The target is a FeoA-like domain protein from a Planctomycetota bacterium: MSPSEPSLATLALNHRGIVREVVGNGAAADRLRELGLTRGTSVELLRQAPFGGPMIFSLRGYQLCLRPTEAAKVLVGLSTSPQ

The starting binder is a 126-residue nanobody: QVQLVESGGGLVQAGGSLRLSCAVSGRTRSVKSMGWFRQAPGKEREFVAGINRDGRVFYVADSAKGRFTISRDNAKNSVYLQMDSLKPEDTALYYCAASRIIFLSISGGEEIFDYWGQGTQVTVSS

This is the structural model for those sequences.
């Protein structure tokens, strides 16, 4: 089995992930894809509330607030160009 | 900037209905979501309901479920709160608020809303 990939839920503050896929085929997953969480999209974690609170991401010129459980459905790859 | 003006508050008997309106003006393209908050005397401000620009409702407080409906009319740049089956406990100053953030399904706090109206009073008599 392939090793687990990190997700938006595991992203560190002010770090970026490149979306690989959204897990699942239901309405929630479809909504995440409609919001621009598609393969190749760069997403940065801007803020996270403590105690498992909401996470605010920057992508595609706007900000999106997700719960950690929602963010966990969005798998990411490592940045290919460490700066 | 963004300005928010609430209207539609007033005095109503318990069991009655009111419809609050929030007119949005200024740089409205930056507004991605809207919400209604309320504050009763001596209480903390409470998030009541929230709606994204695309019309999807992302939050309704447990105290309001089944009784309050948030909606929007983008052509009129307005957001509404239809309040049915009102109770004396719903008596509060109701605020419209706006954010530049899109929400999927999380309840937001006051700190993530950038713009606020002055409020409209709702008083429910027993």
């Amino acid at each position: 089995m392939s090793p687990s990939e990190p997700s938006l839920a595991t992203l560190a503050l002010n770090h970026r992930g490149i979306v690989r896929e959204v897990v699942g085929n239901g309405a929630a997953a479809d909504r995440l894809r409609e919001l621009g969480l598609t393969r190749g999209t760069s997403v940065e974690l801007l803020r996270q509330a403590p105690f498992g609170g909401p996470m605010i991401f920057s992508l595609r010129g706007y900000q999106l607030c997700l719960r950690p459980t929602e963010a966990a459905k969005v798998l990411v790859g490592l940045s290919t160009s460490p700066q | 900037q963004v300005q928010l003006v609430e209207s539609g508050g007033g005095l109503v008997q318990a069991g009655g209905s009111l419809r609050l309106s929030c007119a949005v003006s200024g740089r409205t393209r930056s507004v991605k979501s809207m919400g209604w908050f309320r504050q009763a005397p001596g209480k903390e401000r409470e998030f009541v309901a929230g709606i994204n620009r695309d019309g999807r409702v992302f939050y309704v407080a447990d105290s309001a479920k089944g009784r309050f409906t948030i909606s929007r009319d983008n052509a009129k740049n307005s957001v509404y709160l239809q309040m049915d089956s009102l109770k004396p406990e719903d008596t509060a100053l109701y605020y419209c608020a706006a954010s530049r953030i899109i929400f999927l399904s999380i309840s937001g706090g006051e700190e993530i809303f950038d713009y606020w109206g002055q409020g409209t009073q709702v008083t429910v008599s027993s």

The site on the target combines helix residues A28, R31, L32, L35 and E70 with strand residues, including I56 and Y62 through L66, and the loop residue R67. The binder initially meets it mainly through CDR3 residues 101 to 106, while D54 in CDR2 forms a salt bridge with target R31. Numbering is sequential along each chain, with no antibody scheme. All structures and binding outcomes here come from prediction, and none from measurement.

## Histidine at 112

What does I112H do in the binder's CDR3? Predicted affinity stays about the same. Isoleucine only grazes target I56, as does the more polar histidine. Binder R56 picks up a contact with target R31, but the starting design remains the best so far.

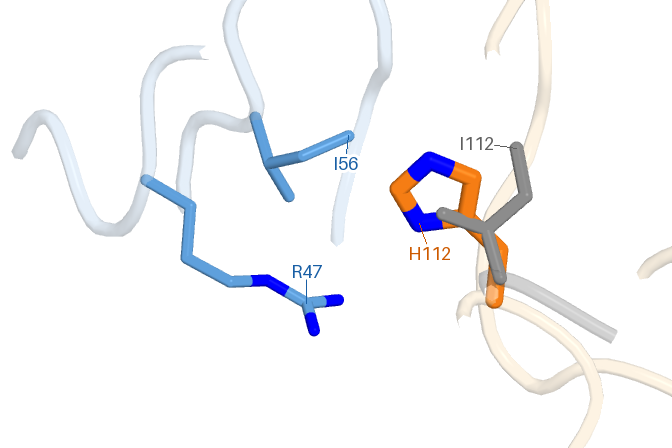
I112H near target R47 and I56, with the old side chain in gray, the new one in orange and target residues in blue. The close-ups each come from a single predicted structure, whose polar contacts are dashed; a bond that most other predictions lack is treated as absent in the text.

## Asparagine at 56

How does R56N in CDR2 fare? It is computed to be roughly neutral and is not kept. The binder's arginine lies near target R31, another positive charge, whereas asparagine rests against R31 uncharged. The result suggests that the repulsion costs little.

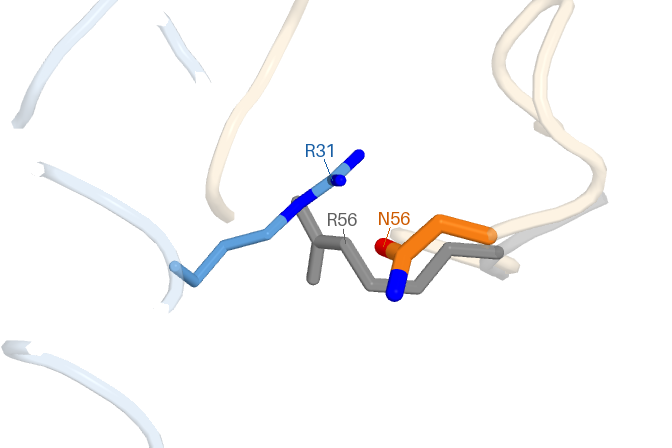
R56N beside target R31.

## Lysine at 100

Does R100K in CDR3 matter? Predicted binding hardly changes, so arginine stays. Both positive side chains merely brush target Q63. Elsewhere, binder R56 gains contact with target R31, and binder L104 loses its backbone hydrogen bond to target C65, with no apparent net effect.

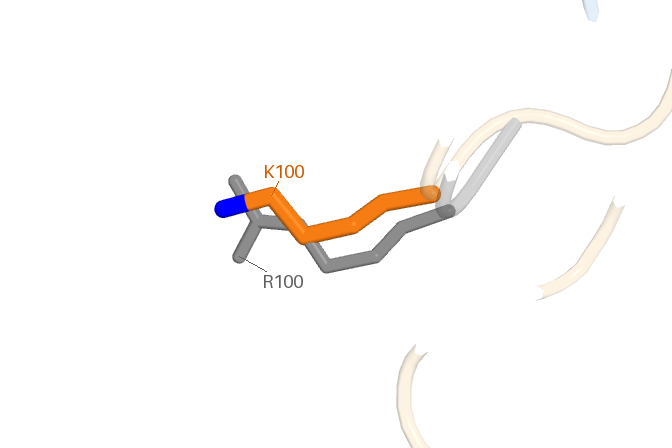
R100K, with no target residue near enough to show.

## Leucine at 112

What about I112L? This candidate is predicted to bind more tightly and becomes the best design so far. Leucine packs against target I56, which isoleucine scarcely reaches. Branching farther from the backbone probably lets it meet this hydrophobic neighbor. The gain comes despite loss of the backbone bond between binder L104 and target C65.

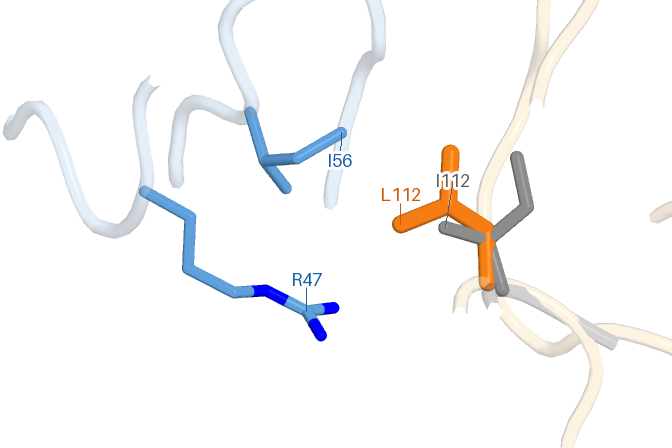
I112L near target R47 and I56.

## Proline at 104

With L112 in place, how does L104P in CDR3 perform? It is predicted to impair binding and is dropped. Leucine lies against target R31, L32, L66 and E70, while proline touches L35, L64 and L66. The compact ring seems to cover the helices less well, and it has no backbone NH to offer the target strand.

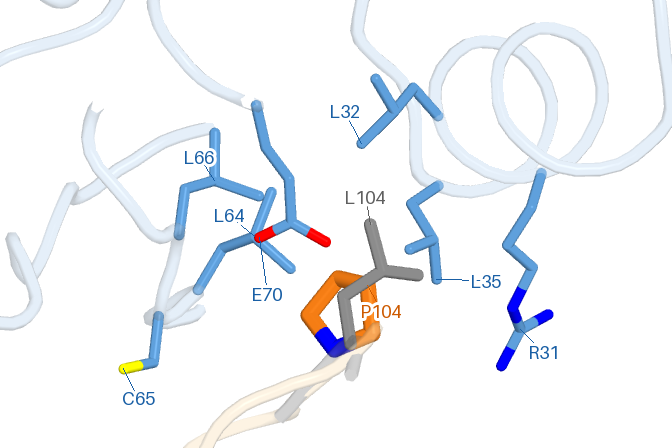
L104P among target R31, L32, L35, L64, C65, L66 and E70.

## Tyrosine at 105

What happens with S105Y in CDR3? Predicted affinity is lower, and serine stays. Serine hydrogen-bonds to target E70. Tyrosine instead leans on R67 and E70 and bonds to R67 through its backbone, while binder L104 regains its bond to target C65. These additions apparently cannot replace a small hydroxyl side chain placed beside the carboxylate.

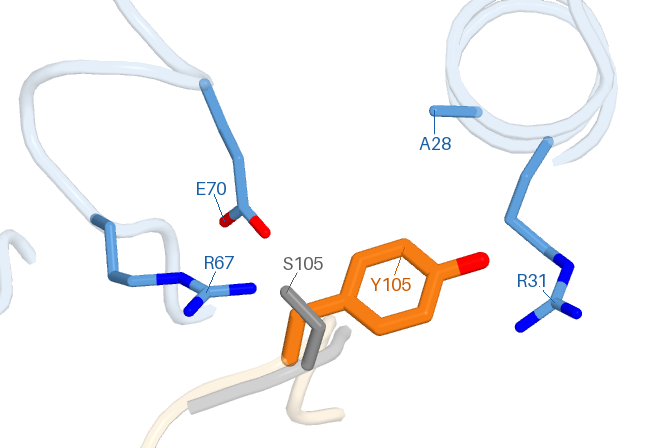
S105Y near target A28, R31, R67 and E70.

## Phenylalanine at 104

How does the target receive L104F? The swap is predicted to boost binding and joins L112 in the best design so far. Phenylalanine keeps leucine's contacts with target R31, L32, L66 and E70, adds A28 and L35, and makes the backbone bond to C65. Binder S105 also gains a hydrogen bond to target R67. The broad ring probably fills this largely hydrophobic pocket more completely.

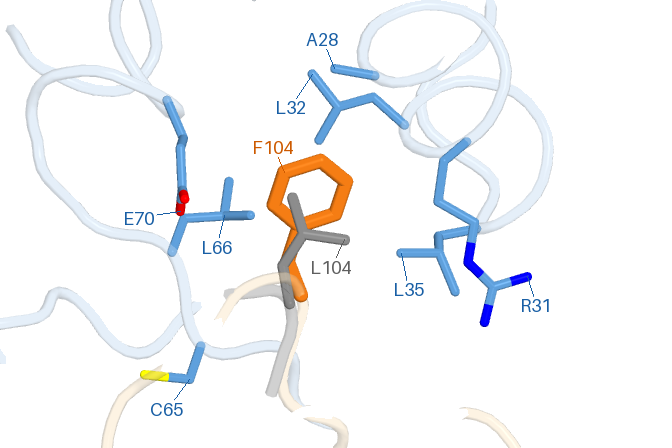
L104F among target A28, R31, L32, L35, C65, L66 and E70.

## Threonine at 99

Does S99T in CDR3 make a difference? Predicted affinity is essentially unchanged, and the swap is left behind. Neither residue has a lasting contact with the target, so the added methyl group has no obvious partner there.

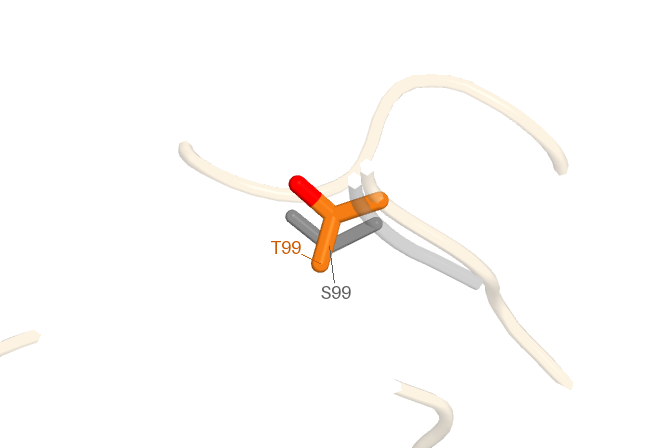
S99T, with no target residue within drawing range.

## Tyrosine at 104

What comes of F104Y? It is predicted to bind about as well, so phenylalanine remains. Tyrosine preserves most of the ring's packing and the bond to target C65, and trades packing on target A28 for a hydrogen bond to that residue's backbone. The new bond may only repay the cost of taking a hydroxyl out of water.

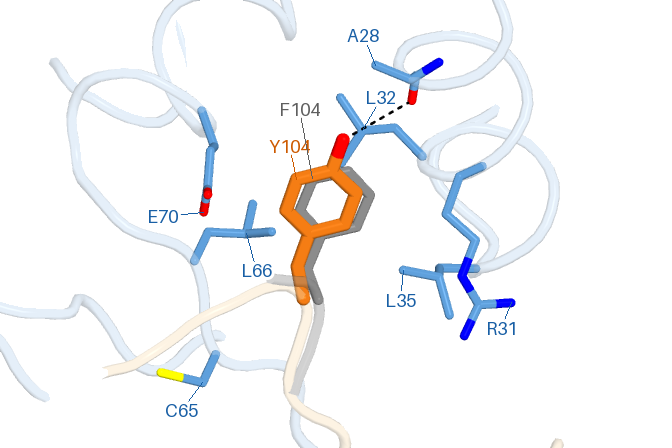
F104Y among target A28, R31, L32, L35, C65, L66 and E70.

## Histidine at 101

What is the effect of I101H in CDR3? It is computed to be strongly unfavorable and is discarded. Isoleucine nestles against target I56, Q63, L64 and C65. With histidine, the binder cannot be placed reliably, so its new contacts are unknown. A flat, polar ring plausibly fits this mostly nonpolar patch poorly.

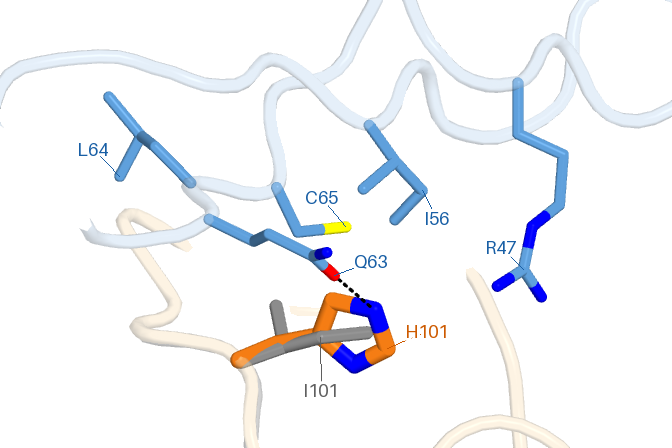
I101H near target R47, I56, Q63, L64 and C65.

## Asparagine at 54 and proline at 104

How do D54N in CDR2 and F104P fare together? The candidate is predicted to bind much more weakly, and neither swap is kept. Binder D54 no longer holds a steady target contact by this stage, and asparagine makes none either. Proline touches target L32, L35, L64 and L66 but gives up A28, R31, E70 and the backbone bond to C65. The earlier proline result makes it the likelier cause, though this pair cannot separate the two effects.

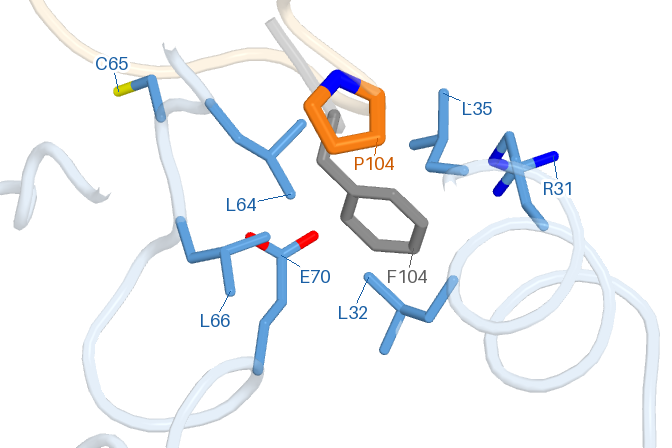
F104P among target R31, L32, L35, L64, C65, L66 and E70.

## Valine at 101

Where does I101V lead? It is predicted to diminish binding, so isoleucine stays. Valine touches the same target residues, I56, Q63, L64 and C65, so the contacts alone do not explain the loss. With one carbon fewer, it may fill the space less snugly.

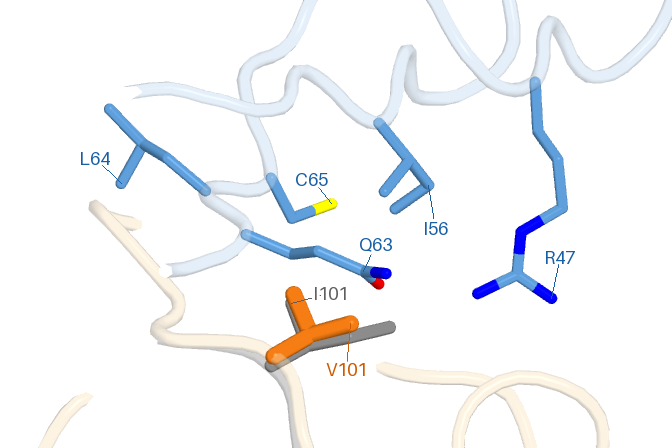
I101V near target R47, I56, Q63, L64 and C65.

## Tyrosine at 32 and phenylalanine at 102

What follows from pairing K32Y in CDR1 with I102F in CDR3? Predicted affinity is higher, and both enter the best design so far. The binder's lysine has no stable partner, whereas tyrosine packs against target Y62. Phenylalanine retains isoleucine's contacts with target Y62 and L64 and its backbone bonds to Q63 and C65, and also reaches L35. Binder I106 gains contact with target R67. Both rings plausibly bury more nonpolar surface, but neither is tested alone, so the credit belongs to the pair.

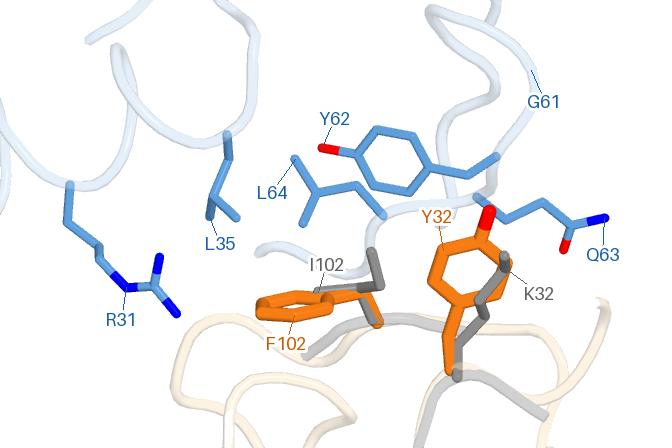
I102F and K32Y near target R31, L35, G61, Y62, Q63 and L64.

## Leucine at 104

In this new setting, what does F104L do? The candidate is predicted to bind more weakly, and phenylalanine is retained. Leucine loses target A28 and L35 while keeping the other contacts, including the backbone bond to C65. Because that bond survives, the ring's wider reach is the likelier source of its advantage.

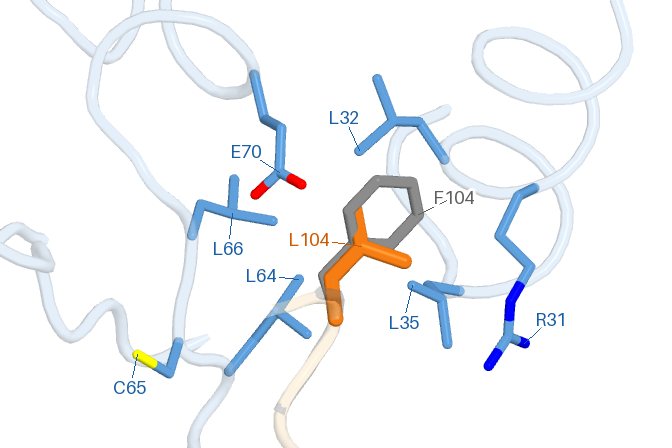
F104L among target R31, L32, L35, L64, C65, L66 and E70.

## Isoleucine at 105

How does S105I turn out? It is predicted to impair binding severely and is set aside. Isoleucine presses on target R67 and E70 but cannot make serine's hydrogen bond to E70, and binder I106 loses contact with R67. As with tyrosine, bulk in place of that bond seems ill-suited to these charged neighbors.

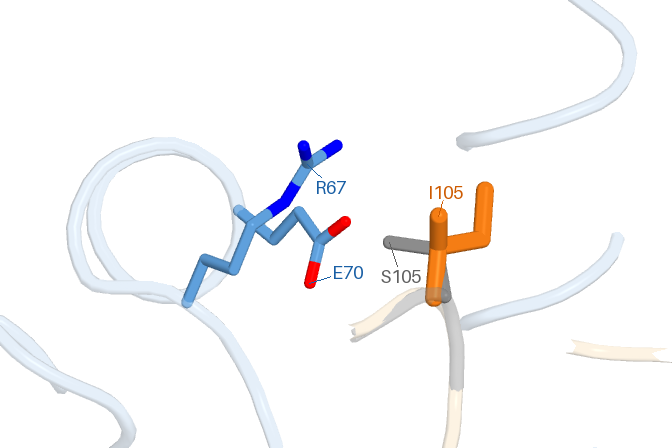
S105I beside target R67 and E70.

## Tryptophan at 103

What does F103W in CDR3 bring? Predicted affinity is far lower, so phenylalanine stays. Both rings rest on target C65, and the only contact lost is between binder I106 and target R67. That hardly explains so large a drop, though the larger ring may disturb the loop's shape.

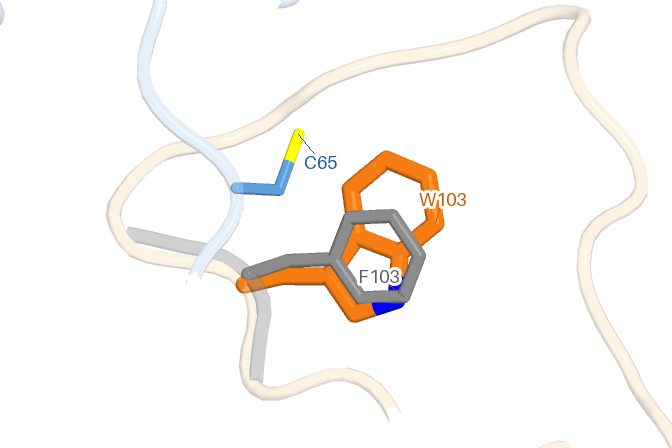
F103W beside target C65.

## The resulting design

The overall best design carries K32Y, I102F, L104F and I112L. It is predicted to bind far more tightly than the start, and its interface is modelled with confidence.

Its sequence is: QVQLVESGGGLVQAGGSLRLSCAVSGRTRSVYSMGWFRQAPGKEREFVAGINRDGRVFYVADSAKGRFTISRDNAKNSVYLQMDSLKPEDTALYYCAASRIFFFSISGGEELFDYWGQGTQVTVSS

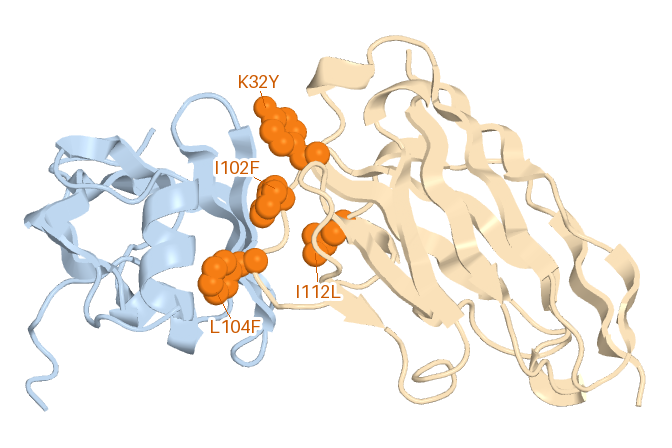
The final complex, with the target in pale blue, the binder in pale orange and the changed side chains as orange spheres.

## What this target wants

The predictions favor a CDR3 that pairs with the target strand, with backbone bonds from binder 102 to target Q63 and C65 and from binder 104 to C65. Around those bonds, they favor isoleucine at 101 against target I56, phenylalanine at 103 on C65, and phenylalanine or tyrosine at 104 in the pocket lined by A28, R31, L32, L35, L66 and E70. At 105 they favor serine, small and able to hydrogen-bond to target E70. Binder I106 adds contacts with target P54, C65 and R67, though no alternative is tried there.

Aromatic rings at binder 32 and 102 are favored as a pair around target Y62. Leucine is preferred at 112, although it is not among the final model's main contacts. The conservative swaps at binder 56, 99 and 100 make little predicted difference.

The predictions argue against histidine or valine at 101, tryptophan at 103, proline or leucine at 104, and bulky replacements at 105. Added size appears to help where it reaches more nonpolar target surface while preserving the existing hydrogen bonds.